Scientist: What surface does this 81-residue minibinder cover on snaclec echicetin subunit alpha, from Echis carinatus sochureki?
The target is DQDCLSGWSFYEGHCYQLFRLKTWDEAEKYCNQWDGGHLVSIESNAKAEFVAQLISRKLPKSAIEDRVWIGLRDRSKREQCGHLWTDNSFVHYEHVVPPTKCFVLERQTEFRKWIAVNCEFKFPFVCKAKIPR
The starting binder is LAFSELSLKEKYRVFRRRKRLLKRALKKAGASAEERDEIVQYFVQKYQPLIVEDEEEMYLSPEEEAELEEEEAEEEAEEEQ

This is the structural model for those sequences.
Amino acid sequence: DQDCLSGWSFYEGHCYQLFRLKTWDEAEKYCNQWDGGHLVSIESNAKAEFVAQLISRKLPKSAIEDRVWIGLRDRSKREQCGHLWTDNSFVHYEHVVPPTKCFVLERQTEFRKWIAVNCEFKFPFVCKAKIPR
Amino acid sequence: LAFSELSLKEKYRVFRRRKRLLKRALKKAGASAEERDEIVQYFVQKYQPLIVEDEEEMYLSPEEEAELEEEEAEEEAEEEQ
Repeated sequence: DQDCLSGWSFYEGHCYQLFRLKTWDEAEKYCNQWDGGHLVSIESNAKAEFVAQLISRKLPKSAIEDRVWIGLRDRSKREQCGHLWTDNSFVHYEHVVPPTKCFVLERQTEFRKWIAVNCEFKFPFVCKAKIPR
Repeated sequence: LAFSELSLKEKYRVFRRRKRLLKRALKKAGASAEERDEIVQYFVQKYQPLIVEDEEEMYLSPEEEAELEEEEAEEEAEEEQ
């Protein structure tokens, strides 16, 4: 923990920090400014607990935003475009439509459950980054 | 008073009351849970810049939060009459 930047929290070889009010795509790009920087991934119950506690410390109960971006999104539209055009030709070419759902943690579930929401909303978010050298 | 002139606690009171009333109206109108959540989130996004004008969100003290919660519980009880 003393190896992380001021204000960042250490967990199992990486540093984490909460930032405010970007869309999912803007948030991921923002996290990318640090070495190995991405929106946080949650791979275990222990890491879920760490992330929930970090968020609770940094977002008091009164915060207007009670949802926080994590590094997961849904690719549902790409899968749905594998159908036929009205002339019965098969859809192989995709004119990319961004995913419509991205995932947040929410205070109502003590920041434990992953809720799919519109990626264009602005929420606080948690970045993961490598320990700076 | 105009919303911008309200104290922080009063801004939160107005925002939370309007959010609560919106949720009730949508439920009474028969909107699905998914529809209600998305509409309510658009409402929240509208209020963000009115309460938080820079990247540092202003927060209520624990004492202010407790006072507001008690006042809101009284308001909710009256609204259920």

Colleague: It covers the target's loop from P60 to E65, an aromatic patch at F121 and F123, and the basic strand residues R67 and K101. Every structure and binding outcome here is computed, not measured.

Scientist: Is mutating the binder to F15Y+V52E something I'd regret ordering, binding-wise?

Colleague: No, predicted binding improves, so this becomes the running best. In helix 1, Y15 rests on target I64 as phenylalanine does. In the binder's loop, valine only grazes I64, whereas E52 lies against it, hydrogen-bonds to its backbone and forms a salt bridge with target R20. That polar anchoring may explain the gain, though neither mutation is tested alone.

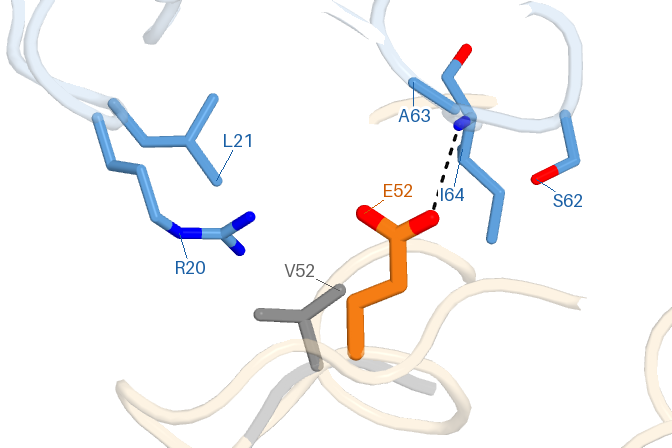
V52E near target R20, A63 and I64, with the old side chain gray, the new one orange and target residues blue. Each close-up shows one of several predicted models, with close polar atoms joined by dashes; the discussion ignores those that don't recur across predictions.

Scientist: Does Y15I+Y59A raise binding?

Colleague: It doesn't; predicted binding is flat. I15 still covers target I64. Loop residue A59 keeps target P60 but gives up the tyrosine's contact with A63 and hydrogen bond to R20. Binder E52 also lets go of I64, while new hydrogen bonds from binder R16 and Q48 may compensate.

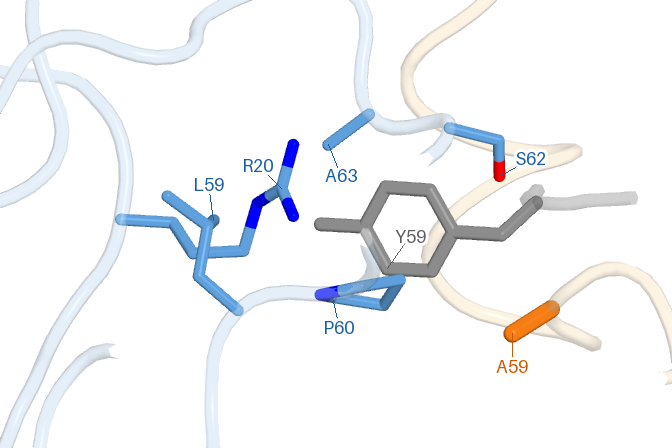
Y59A beside target R20, P60 and A63.

Scientist: Would E69Q hurt how this binder sticks?

Colleague: No, likely no real effect. Removing this helix 3 charge breaks a salt bridge with target K61, so that pair seems dispensable, perhaps because water competes for both partners.

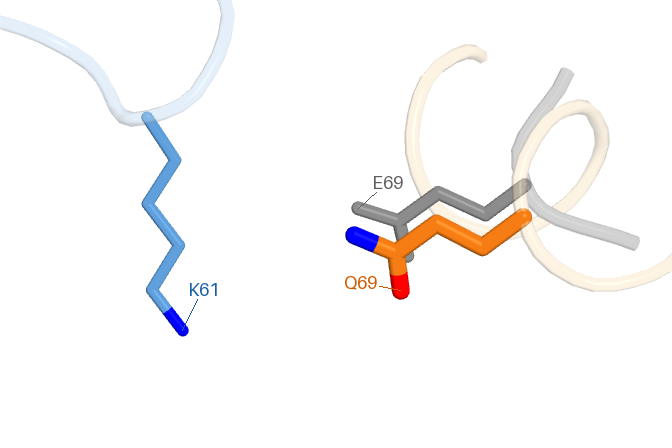
E69Q beside target K61.

Scientist: What consequence does D37Y+D54W have?

Colleague: Predicted binding becomes much weaker, and the binder has no reliable placement. In helix 2, D37 pairs with target R67, while loop residue D54 has no lasting contact. Losing the salt bridge could be responsible, but so could either bulky ring.

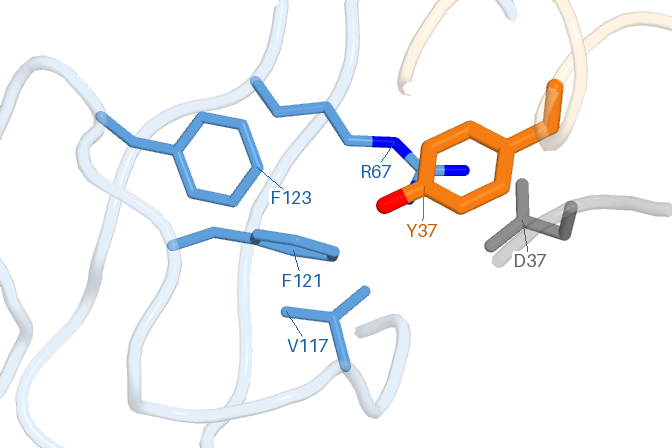
D37Y near target R67, F121 and F123.

Scientist: Does V44I hurt or help?

Colleague: Neither, by prediction. Both side chains reach from helix 2 to target I64, and the extra carbon apparently adds nothing useful.

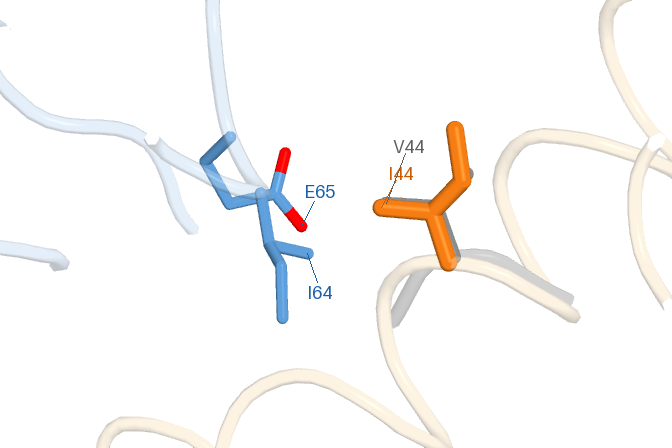
V44I beside target I64 and E65.

Scientist: True or false: E34Y makes it a weaker binder.

Colleague: False; predicted binding barely shifts. In helix 2, tyrosine hydrogen-bonds to target K101, which the glutamate only brushes in this model. Either polar group seems acceptable.

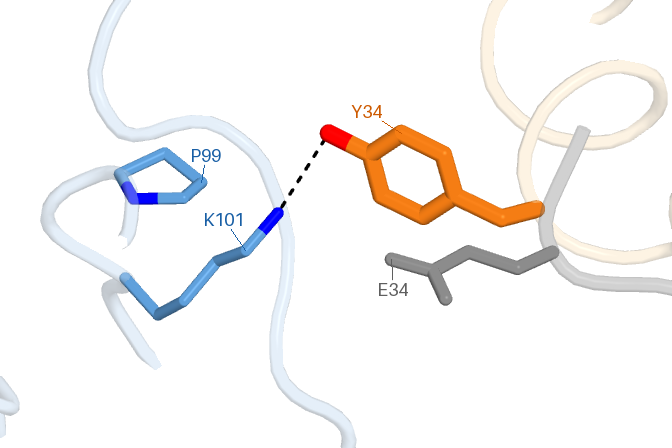
E34Y near target P99 and K101.

Scientist: Would I regret ordering Q48V?

Colleague: Not really; predicted binding is unchanged. Valine keeps this helix 2 position against target L21, I64 and E65, suggesting that the glutamine's amide isn't essential.

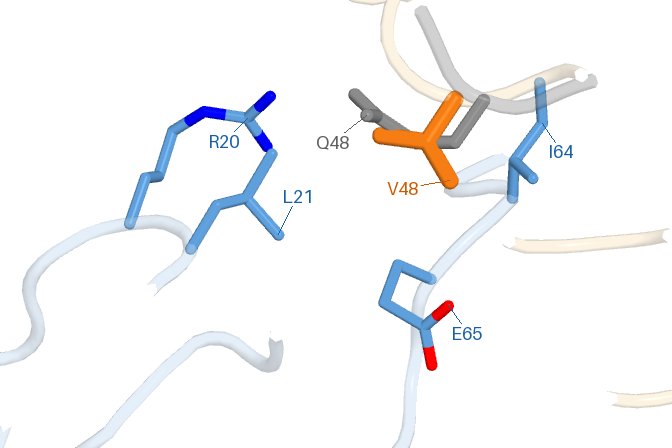
Q48V among target L21, I64 and E65.

Scientist: Say whether V44S raises binding.

Colleague: It does in the predictions, and joins the running best. Serine only skims target I64 and E65, but the backbone of neighbouring binder Q45 gains a hydrogen bond to that E65. Since isoleucine brings no gain, a small polar residue may suit this spot by letting the helix settle beside the glutamate.

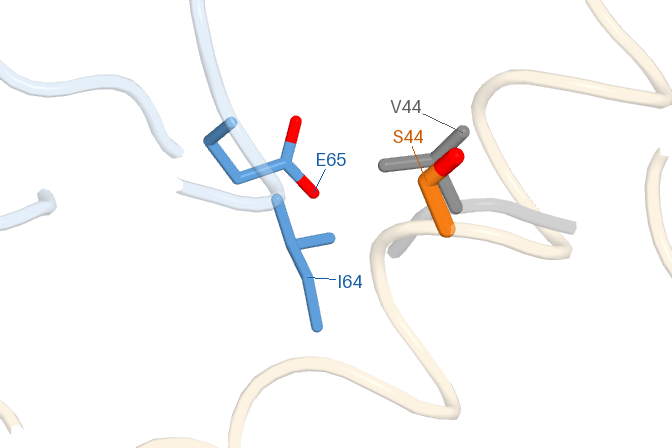
V44S beside target I64 and E65.

Scientist: Would E38F hurt its hold on the target?

Colleague: No, little effect is expected. In helix 2, glutamate hydrogen-bonds to target N118 and touches F121. Phenylalanine lies against both but cannot make that bond, and binder Y42 loses F121. It looks like an even trade, and the running best keeps E38.

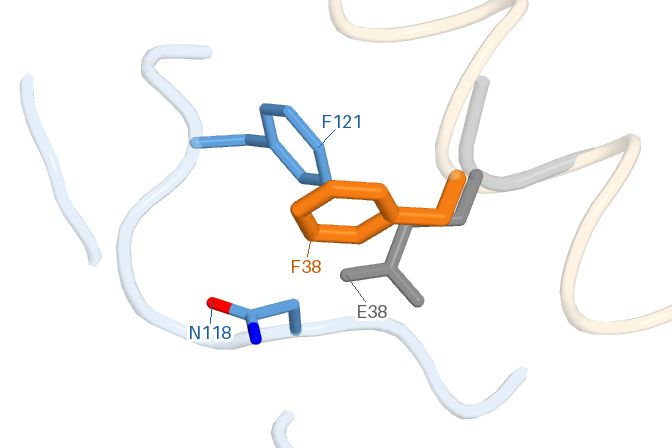
E38F beside target N118 and F121.

Scientist: What does A33P do to binding?

Colleague: Essentially nothing, as modelled. Neither residue holds the target, and proline is often tolerated near the start of a helix, as here in helix 2. Binder E34 loses the salt bridge it makes to target K101 in the running best, without evident cost.

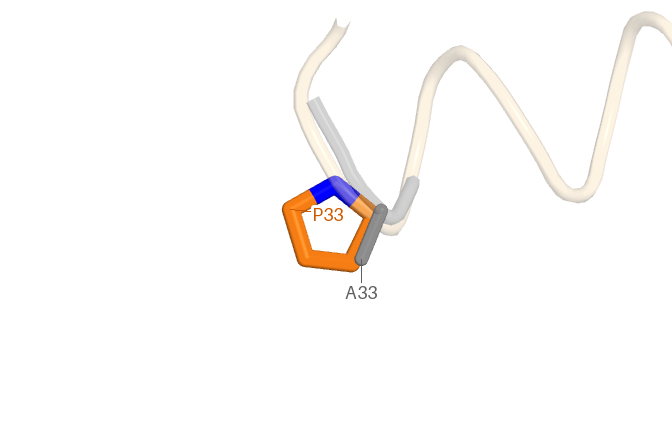
A33P, with no target residue close enough to draw.

Scientist: Does E70A help or hurt?

Colleague: Neither, in the predictions. This helix 3 position has no stable target contact before or after.

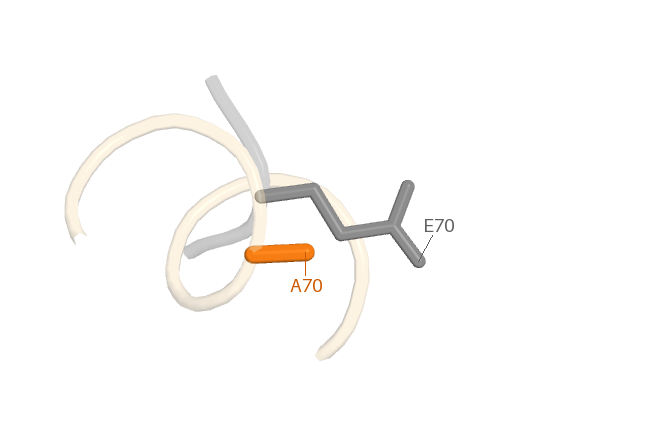
E70A, with no target residue close enough to draw.

Scientist: True or false: Y47V weakens binding.

Colleague: False; computed binding hardly moves. The helix 2 tyrosine only grazes target I64, so little is lost when valine falls short of it.

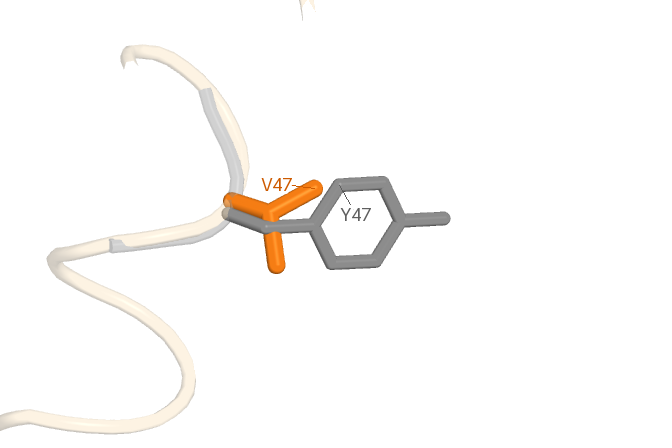
Y47V, with no target residue close enough to draw.

Scientist: Is E52F an order I'd regret?

Colleague: Probably; predicted binding gets much worse. The ring reaches target L21 and I64, but gives up A63 and the hydrogen bond to the I64 backbone. Farther away, binder E38 loses target N118 and F121. That backbone bond also disappears harmlessly with Y15I+Y59A, so the ring may additionally disturb how the binder sits.

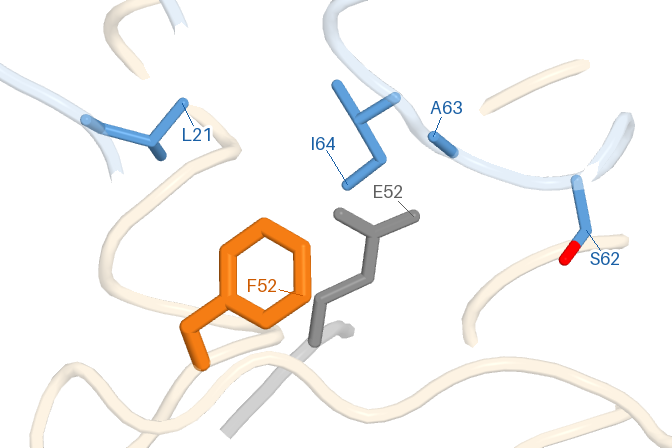
E52F among target L21, A63 and I64.

Scientist: Does Q48M+D54K raise binding?

Colleague: No, it lowers predicted binding sharply. M48 keeps target L21 and E65 but loses I64. D54 lies just within reach of target R20, whereas lysine makes no lasting contact and could be repelled by it. Binder E38 also loses its hydrogen bond to target N118. Either mutation could be at fault.

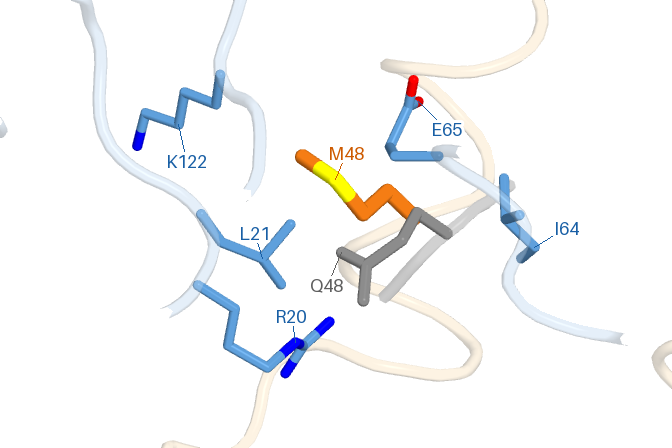
Q48M among target L21, I64 and E65.

Scientist: Would E38D+Q48A hurt how it sticks?

Colleague: Yes, it's predicted to hurt badly. The shorter D38 reaches neither target N118 nor F121, and A48 loses target L21. Binder L60 also drops its backbone hydrogen bond to target S62. Both positions may need more reach, though this round can't separate them.

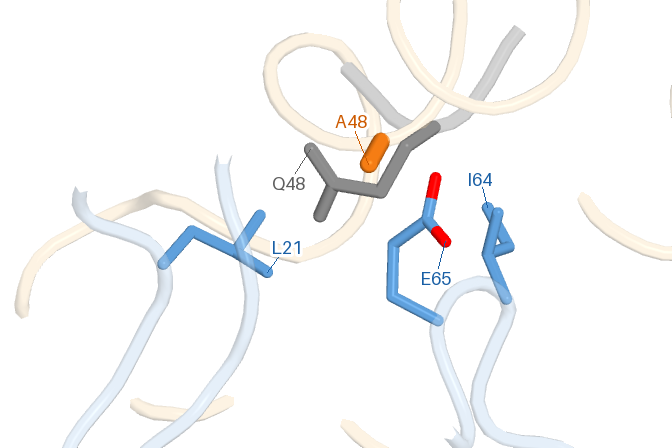
Q48A near target L21, I64 and E65.

Scientist: What follows from E38F+E57N?

Colleague: Predicted binding becomes stronger, and both enter the running best. F38 again lies against target N118 and F121, while loop residue N57 gives up the glutamate's contact with target R20. E38F alone is neutral, which points to E57N or the combination, but the contacts don't explain the gain.

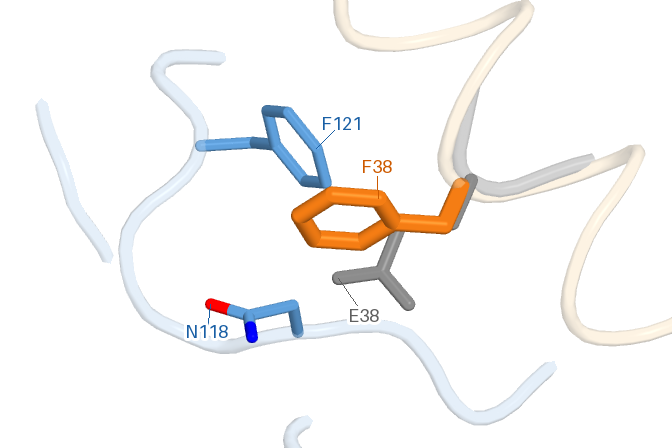
E38F beside target N118 and F121.

Scientist: Does R16V+E65R in the binder hurt or help?

Colleague: It hurts greatly in the predictions, leaving no trustworthy bound arrangement. R16 in helix 1 only skims target K61 and S62, while the binder's E65 in helix 3 rests against both. Arginine there may repel K61, though R16V could contribute too.

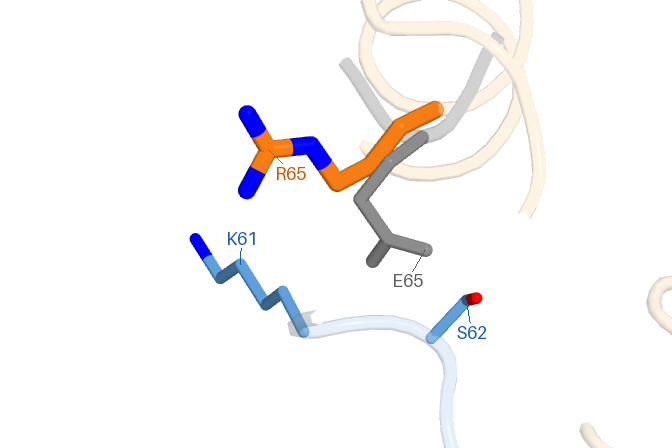
Binder mutation E65R near target K61 and S62, with the variant laid onto the earlier design's pose.

Scientist: True or false: L60K+E69Y makes it a weaker binder.

Colleague: True, it's predicted to be far weaker, and the binder shifts position. Loop residue L60 nestles against target S62 and hydrogen-bonds to it through the backbone; lysine loses both and merely grazes target K58. Y69 gives up the salt bridge to target K61. Since E69Q loses that bridge harmlessly, I suspect the lysine or the tyrosine's bulk.

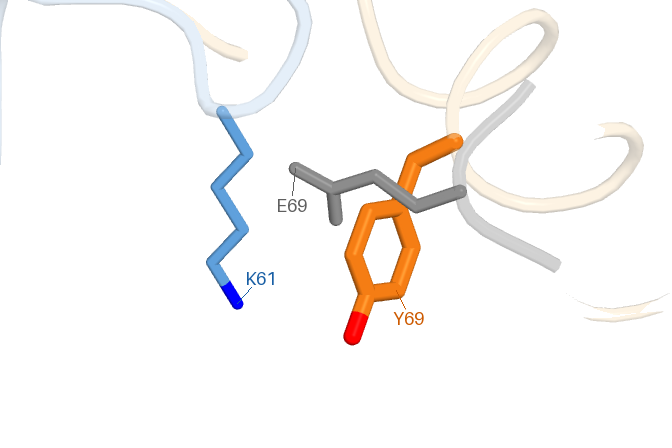
E69Y near target K61, with the old binder laid onto the new pose.

Scientist: Which design comes out best overall?

Colleague: The one carrying F15Y+V52E+V44S+E38F+E57N, with a confidently modelled interface and far better predicted binding than the start.
Its sequence is LAFSELSLKEKYRVYRRRKRLLKRALKKAGASAEERDFIVQYFSQKYQPLIEEDEENMYLSPEEEAELEEEEAEEEAEEEQ

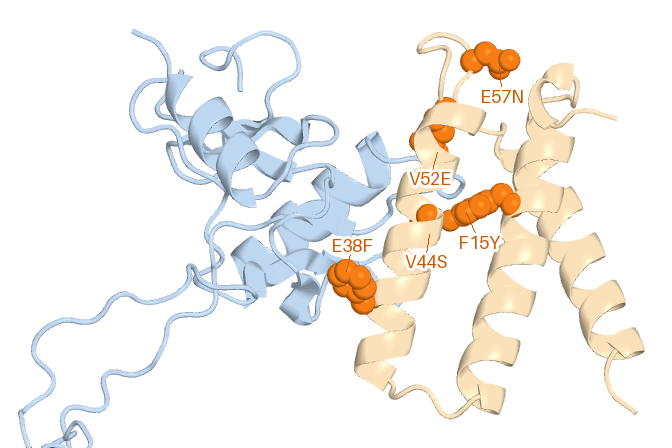
The final complex, with the target pale blue, the binder pale orange and side chains that differ from the start as orange spheres.

Scientist: So what does this target want from a binder?

Colleague: The predictions favor surrounding target I64 with nonpolar surface, here from binder Y12, Y15, Q48 and I51, while satisfying the loop's polar groups. Binder E52 bonds to the I64 backbone and L60 holds target S62. Position 44 does best as a small, polar serine, and 48 accepts glutamine or valine, both reaching target L21.

At the aromatic patch, binder F38 and Q41 cover target F121, and 38 seems to need the reach of glutamate or phenylalanine. The best design pairs that ring with N57. It also keeps acidic binder residues 37 and 65 facing target R67 and K61, although their importance is inferred only from paired mutations. The salt bridges from binder 34 and 69 each look expendable.

The clearest thing to avoid is phenylalanine at binder 52. With less certainty, the predictions also discourage positive charge at 54, 60 or 65, bulky rings at 37, 54 or 69, and shortening 38 and 48 together.